A phenylalanine in one of the target's loops lies near the middle of this binding site, surrounded by other aromatic side chains and flanked by a short helix and a pair of lysines. The target is a DUF192 domain-containing protein from Nanoarchaeota, and the binder is an 84-residue helical minibinder. All structures and binding effects here come from a prediction model's assessment of the interface, not from measurement.

Target sequence: MDIQNSRNKIYVLRGIKASIGVMFKKIKEGEIYVLDLGKEKFEIIHTFFCLKPLDIVILDEKLNIIEVHRKVPPFRFIFPKKSFRYVVEGINLDIDRISEEVQSSLVS

Starting binder: ELSVEVVIEAARELIRYIRSNKELADYYEEEEAEESIRFNAEALRELERRNPGKAELYARLALAHLRRLMRIIEEDEEEEEEEQ

Co-folded model of the target and the binder:
Amino acid sequence: MDIQNSRNKIYVLRGIKASIGVMFKKIKEGEIYVLDLGKEKFEIIHTFFCLKPLDIVILDEKLNIIEVHRKVPPFRFIFPKKSFRYVVEGINLDIDRISEEVQSSLVS
Amino acid sequence: ELSVEVVIEAARELIRYIRSNKELADYYEEEEAEESIRFNAEALRELERRNPGKAELYARLALAHLRRLMRIIEEDEEEEEEEQ
């Protein structure tokens, strides 16, 4: 039984899973996916093969918010203007708490 | 000639790569993956009817990304085999 995240489930994806991201998944409200690219770099972010509009928050290595994109439809692209390390994806994300939630998920 | 069908074929091939990889095989539900493919195929066909230039651009980017993912999975599998 996972008591830590009974209200929200935070999934940290690394390696190949971070590259696949949430493609082919039906994300539910209350699920937060943190895609850790491993280092800061420039990457195109996309919503290919997603089934629902997604909130997408882009973070640098220090967890500062670089960009916030709300309700991005499937089959779209985002061209970030700065290098970044983390991409947070979900439905109705609480922007004011994202850096804290991500930091907490990475430490534990 | 970069059509919706080429992108969809590449997506189905990526699913086969994911299914064949023991670390990724349970990453998604098959029914949801098929639904996502059908939904995105129709979205791209609709875009093609309304804006063929943008549809071609998006198809090229999608195909490049799908092929990149398959290469990443293939390289990971080759490294594991060599270390055995």
């Amino acid at each position: 039984m996972d008591i830590q995240n009974s209200r929200n489930k935070i999934y940290v994806l690394r390696g190949i899973k971070a590259s696949i991201g949430v493609m082919f998944k039906k994300i539910k409200e209350g699920e937060i996916y943190v895609l850790d690219l491993g280092k800061e770099k420039f990457e195109i972010i996309h919503t290919f093969f997603c089934l629902k509009p997604l909130d997408i928050v882009i973070l640098d290595e220090k967890l500062n918010i670089i960009e916030v994109h709300r309700k991005v439809p499937p089959f779209r692209f985002i061209f970030p203007k700065k290098s970044f390390r983390y991409v947070v994806e979900g439905i109705n994300l609480d922007i004011d708490r994202i850096s804290e939630e991500v930091q907490s998920s990475l430490v534990s | 000639e970069l059509s919706v069908e080429v992108v969809i074929e590449a997506a189905r091939e990526l699913i086969r790569y994911i299914r064949s990889n023991k670390e990724l095989a349970d990453y998604y539900e098959e029914e949801e993956a098929e639904e996502s493919i059908r939904f995105n195929a129709e979205a791209l066909r609709e875009l093609e009817r309304r804006n063929p230039g943008k549809a071609e651009l998006y198809a090229r980017l999608a195909l490049a990304h799908l092929r990149r993912l398959m290469r990443i999975i293939e390289e990971d599998e080759e490294e594991e085999e060599e270390e055995q």

The central phenylalanine is target Phe49, which the binder reaches from helices 1, 3 and 4. Each trial makes substitutions in the reference, meaning the best binder up to that point.

Trial 1 makes Y27F, and the modelled interaction gets stronger. In binder helix 2, Tyr27 packs on target Lys17, Ile20 and Lys25 and hydrogen-bonds to the backbone of Gly21. Phenylalanine gives up that bond and Ile20 but reaches target Leu13 and Tyr33, while binder Tyr28 gains a bond to the target's Lys17 backbone. Without its hydroxyl, the ring probably settles more easily against nonpolar neighbours. Y27F enters the reference.

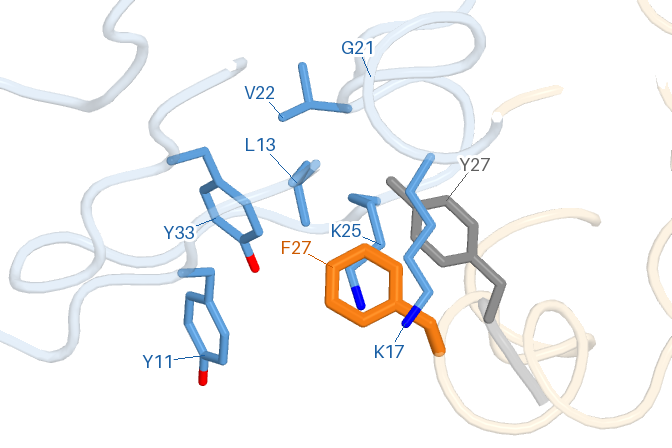
Y27F near target Leu13, Lys17, Lys25 and Tyr33, with the old side chain gray, the new one orange and target residues blue. Only one of the repeated predictions is pictured each time, with dashes for its possible hydrogen bonds; a bond that most other predictions lack is treated as absent in the text.

Trial 2, S36A, gives a much poorer predicted binder. In the reference, Ser36 of helix 3 touches target Phe24 and Leu51 and hydrogen-bonds to the Phe49 backbone. Alanine cannot make that bond, and the model no longer places the binder with confidence. The hydroxyl may help position the helix in this version of the interface.

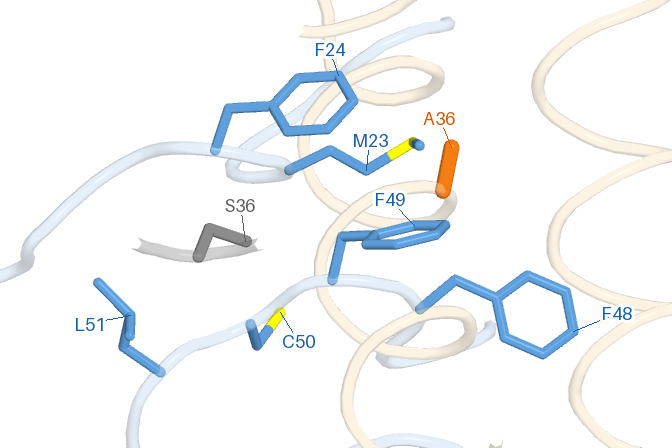
S36A laid onto the reference pose, beside target Phe24, Phe49 and Leu51.

In trial 3, A11P+E32L+F39H+A62Y is far inferior by the score. Binder Ala11, Phe39 and Ala62 normally rest on target Phe49, Leu51 and the Phe48/Phe75 pair, respectively, and binder Glu32 forms a salt bridge with target Lys25. No reliable complex emerges. Proline could distort helix 1 and tyrosine could crowd the aromatic pair, but the four effects cannot be separated.

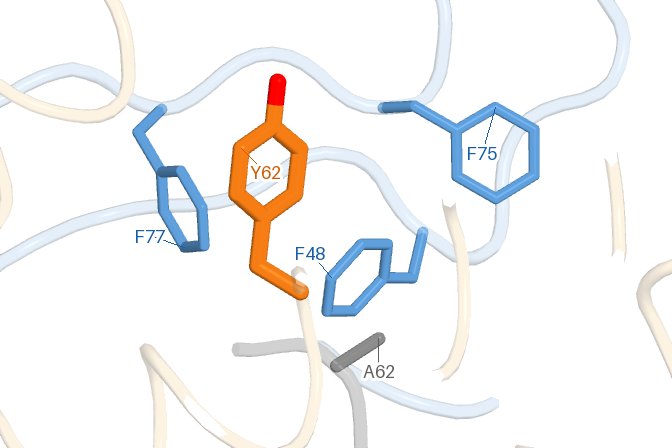
A62Y with target Phe48, Phe75 and Phe77.

Trial 4 combines Y28F+L66A+D76E and is expected to reduce affinity sharply. Tyr28, in a binder loop, bonds to the backbone of target Lys17 and Gly21; binder Leu66 covers target Phe49, and binder Asp76 touches target Ile16. The variant's placement is uncertain. It lacks both a hydroxyl and a sizeable nonpolar side chain, though neither loss can be singled out.

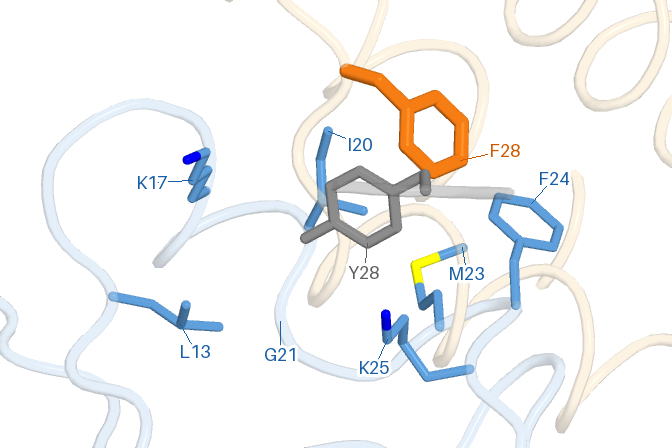
Y28F laid onto the reference pose, near target Lys17, Ile20 and Gly21.

With N40A, trial 5, the modelled interaction becomes much weaker. Asn40 of binder helix 3 hydrogen-bonds to the backbone of target Phe49 and Cys50 and packs on Phe49 and Phe75. Alanine removes the amide, and the model finds no dependable binding mode. With its current neighbours, the amide seems to hold the helix against the target loop.

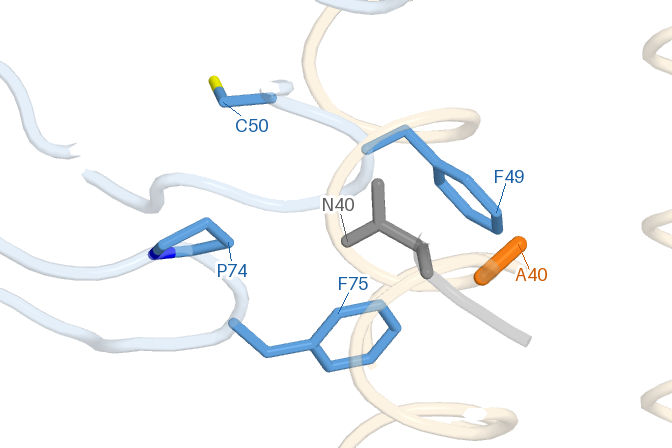
N40A laid onto the reference pose, with target Phe49, Cys50 and Phe75.

Trial 6 introduces E35H and yields a far poorer predicted binder. Glu35, also in helix 3, forms a salt bridge with target Lys26. Histidine replaces a flexible acid with a mostly neutral ring, and the docking becomes uncertain. The lost charge pair may contribute, but without a trustworthy structure the cause stays open.

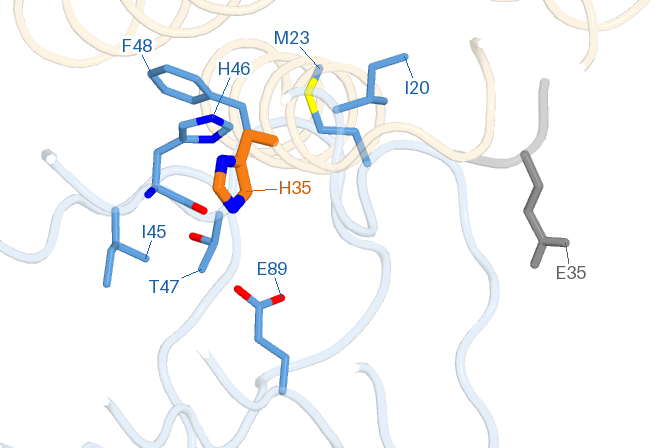
E35H laid onto the reference pose, with target Ile20, Met23, His46 and Phe48 among the residues drawn.

Trial 7, I15V+E32I+E35R+H65D, is inferior by the score. Binder Val15 still touches target Phe24, but Ile32 and Arg35 forfeit the salt bridges to target Lys25 and Lys26. The arginine reaches target Leu51 while bringing its positive charge close to Lys26. Binder Asp65 keeps the hydrogen bond to target His46 but loses histidine's packing on His46 and Phe48. Poorer charge pairing and thinner packing are both plausible causes.

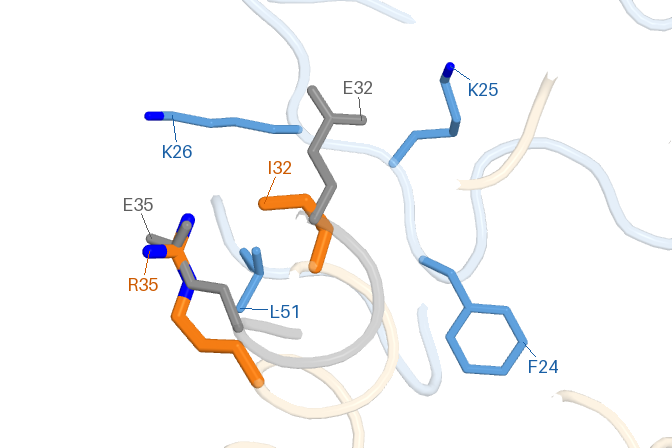
E32I and E35R beside target Lys25, Lys26 and Leu51.

F27A+Y28G+E32D+Y58F, in trial 8, is expected to reduce affinity greatly. Binder positions 27 and 28 lose their rings and only graze target Lys25, leaving Leu13, Lys17, Ile20 and Tyr33. The shorter binder Asp32 makes no salt bridge to that lysine, while Phe58 keeps target Phe75 and Phe77 and adds Arg76. Stripping both rings from one edge is the likeliest cost.

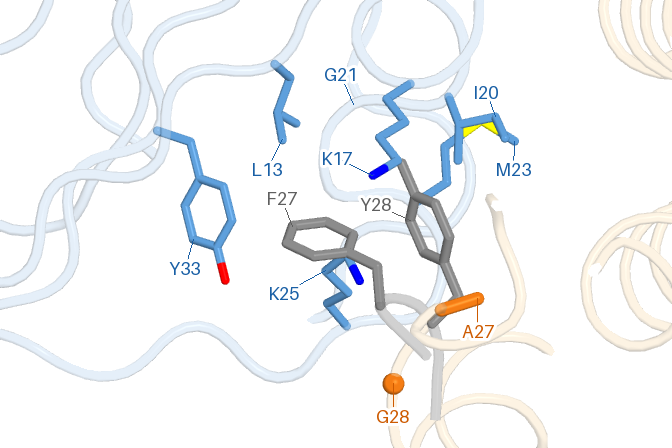
F27A and Y28G near target Leu13, Lys17, Ile20 and Lys25.

Trial 9 makes E32Y+L66Y+L69Y, and the modelled interaction weakens greatly. Binder Tyr32 trades the salt bridge to target Lys25 for contact with Leu51, and Tyr66 loses leucine's hold on target Phe49. Binder Tyr69 hydrogen-bonds to target Ser19 and His46 but abandons Ile20 and Met23. The new bonds apparently do not compensate for the lost packing and charge pairing.

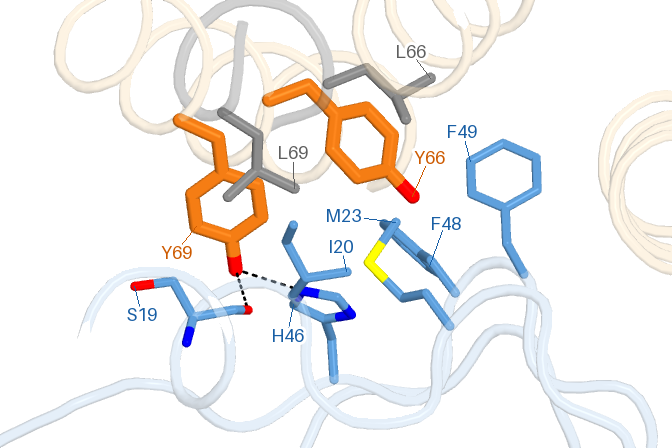
L69Y and L66Y with target Ser19, Ile20, Met23, His46 and Phe49.

In trial 10, R67D leaves predicted affinity essentially unchanged. Neither arginine nor aspartate at this helix 4 position makes lasting contact with the target, which probably explains why reversing the charge matters so little. The reference keeps Arg67.

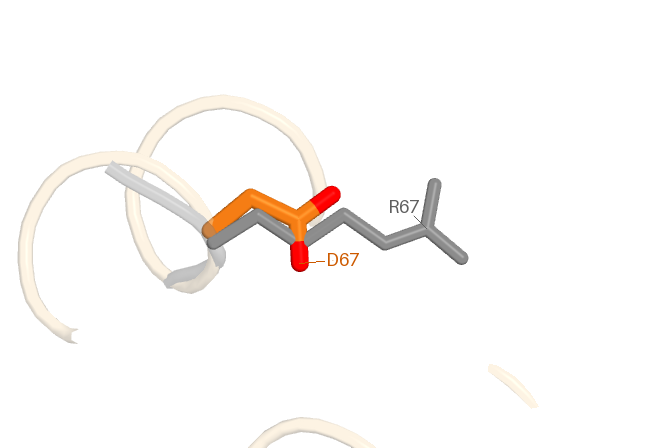
R67D, with no target residue close enough to be drawn.

Trial 11, E35R+N40A+A43Y+A62L, produces a better predicted binder. Binder Tyr43 packs on target Phe48 and Phe75, where alanine made no steady contact, and Leu62 keeps Phe48 while releasing Phe75. Binder Arg35 exchanges the salt bridge to target Lys26 for packing on Leu51. Binder Ala40 loses the backbone bonds but stays against target Phe49 and Phe75. Since N40A alone was damaging, added nonpolar packing may be standing in for the amide, although no substitution is isolated here. All four join the reference.

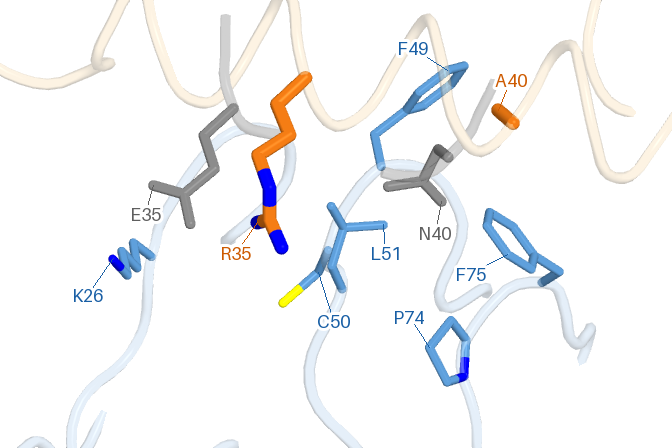
N40A and E35R near target Lys26, Phe49, Cys50 and Leu51.

Y28V, trial 12, is about level with the reference by the score. The binder loses tyrosine's bonds to target Lys17 and Gly21 and its packing on Ile20 and Lys25. In exchange, valine touches target Phe24, binder Phe27 picks up target Ile20, and binder Glu29 bonds backbone to backbone with Phe24. The loop seems to have an alternative arrangement of similar value. Tyr28 stays.

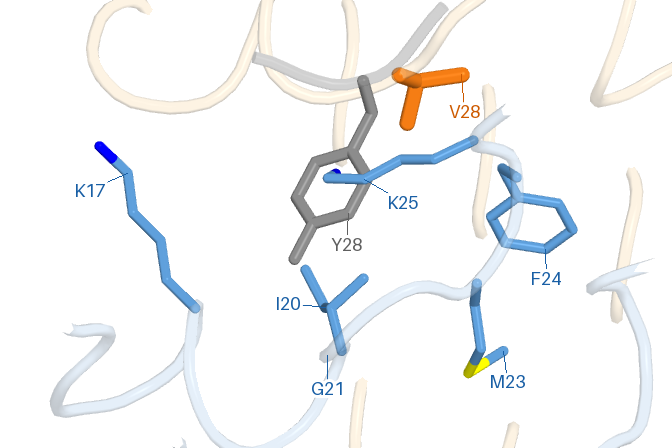
Y28V among target Lys17, Ile20, Gly21 and Phe24.

Trial 13 makes I18S+R35I+Y58F+L62Y and is far inferior by the score. Binder Ser18 loses isoleucine's packing on target Ile20 and Phe24. Binder Ile35 keeps target Leu51, Phe58 keeps Phe77 but drops Phe48, and Tyr62 adds Phe75. A small polar residue facing a hydrophobic patch is a likely liability, though the other substitutions may share the blame.

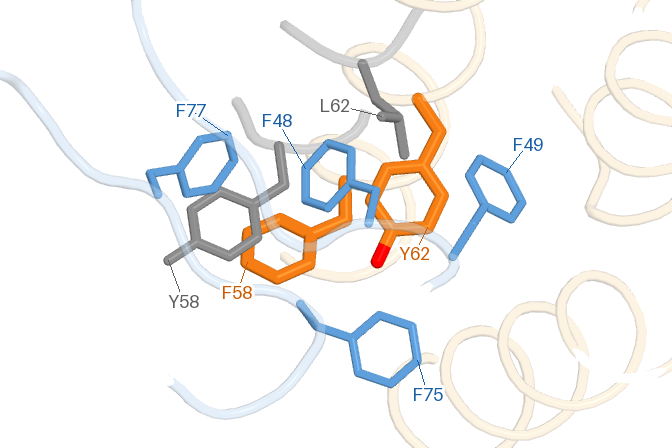
L62Y and Y58F with target Phe48, Phe75 and Phe77.

For trial 14, Y28V+A33G+S36A+L63I, the modelled interaction is weaker. Binder Val28 again moves to target Phe24, while Gly33 nearly loses touch with it. Binder Ala36 keeps target Phe49 and swaps Leu51 for Phe24; position 63 remains off the interface. Glycine may loosen helix 3. The complex survives S36A this time, perhaps because this reference's Ser36 no longer hydrogen-bonds to the target.

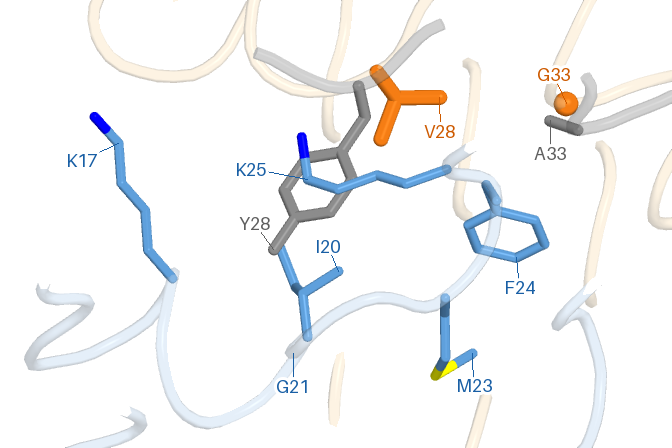
Y28V and A33G near target Ile20, Phe24 and Lys25.

Trial 15, Y28D+S36D+Y43L+L69R, is expected to reduce affinity severely. It puts charges at three binder positions that pack on target Ile20, Phe49, Leu51 and Met23, and removes the binder ring lying on target Phe48 and Phe75. No credible docking results. Burying charge against these nonpolar residues is probably costly.

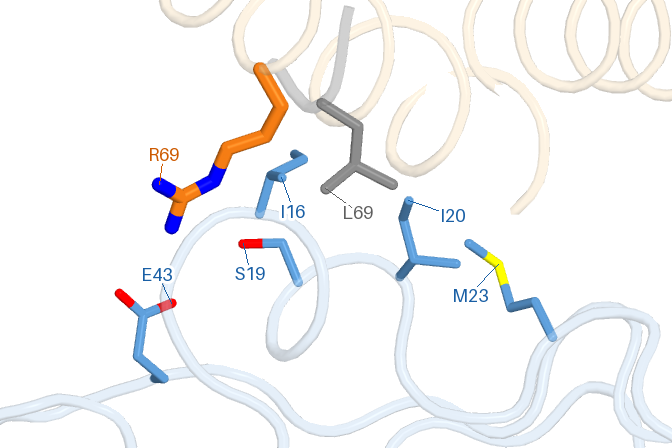
L69R with target Ile16, Ser19, Ile20 and Met23.

With I15V+L69V+I72L in trial 16, the modelled interaction gets stronger. Binder Val15 retains target Phe24, and Leu72, like isoleucine, only brushes target Ile16 and Ser19. Binder Val69 keeps target Ser19 and Ile20 but releases Met23. Binder His65 now packs on that methionine and bonds to the Ser19 backbone, and binder Leu62 reaches target His46. The smaller valine may let helix 4 seat more closely, though its effect is not isolated. All three are kept.

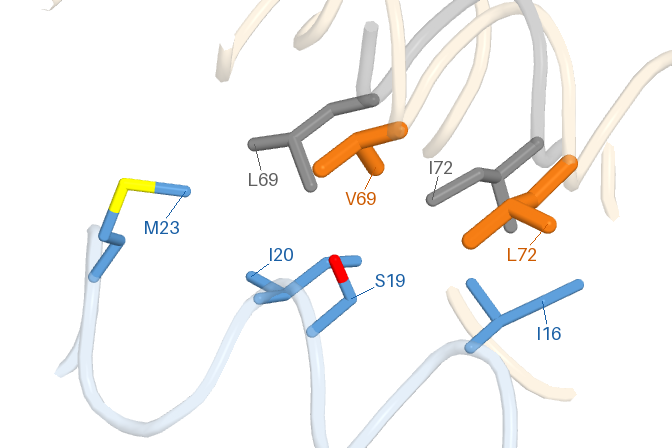
L69V and I72L beside target Ile16, Ser19, Ile20 and Met23.

That variant is the best overall. It carries I15V+Y27F+E35R+N40A+A43Y+A62L+L69V+I72L and is a far better predicted binder than the start, with a confidently modelled interface.

Final binder: ELSVEVVIEAARELVRYIRSNKELADFYEEEEAERSIRFAAEYLRELERRNPGKAELYARLLLAHLRRVMRLIEEDEEEEEEEQ

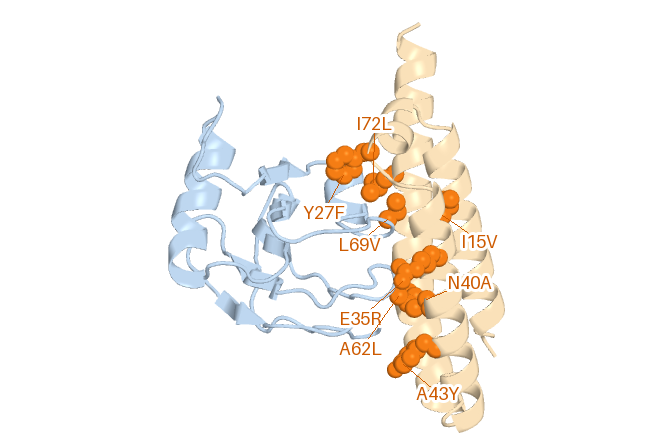
The final complex, with the target pale blue, the binder pale orange and side chains that differ from the start as orange spheres.

The predictions favor broad nonpolar coverage of this target. Target Phe49 takes small binder residues at 11, 36 and 40, along with Ile37. Target Phe48, Phe75 and Phe77 suit aromatics at binder 43 and 58 and leucines at 61 and 62. Target Ile20 and Phe24 want aliphatic side chains at binder 14, 15, 18, 24 and 69. Phenylalanine is preferred to tyrosine at binder 27, while 28 accepts tyrosine or valine. The final model's polar contacts include binder His65 with target Ser19 and His46, binder Glu29 with target Lys25, and binder Arg68 with target Glu43.

The predictions disfavor removing the polar group at binder 36 or 40 while it bonds to the target backbone, unless other packing compensates, and they disfavor histidine at 35. On the less certain evidence of combined substitutions, avoid charges against the hydrophobic patches, tyrosine at binder 62, 66 or 69, proline or glycine within the contacting helices, and shrinking 27 and 28 together.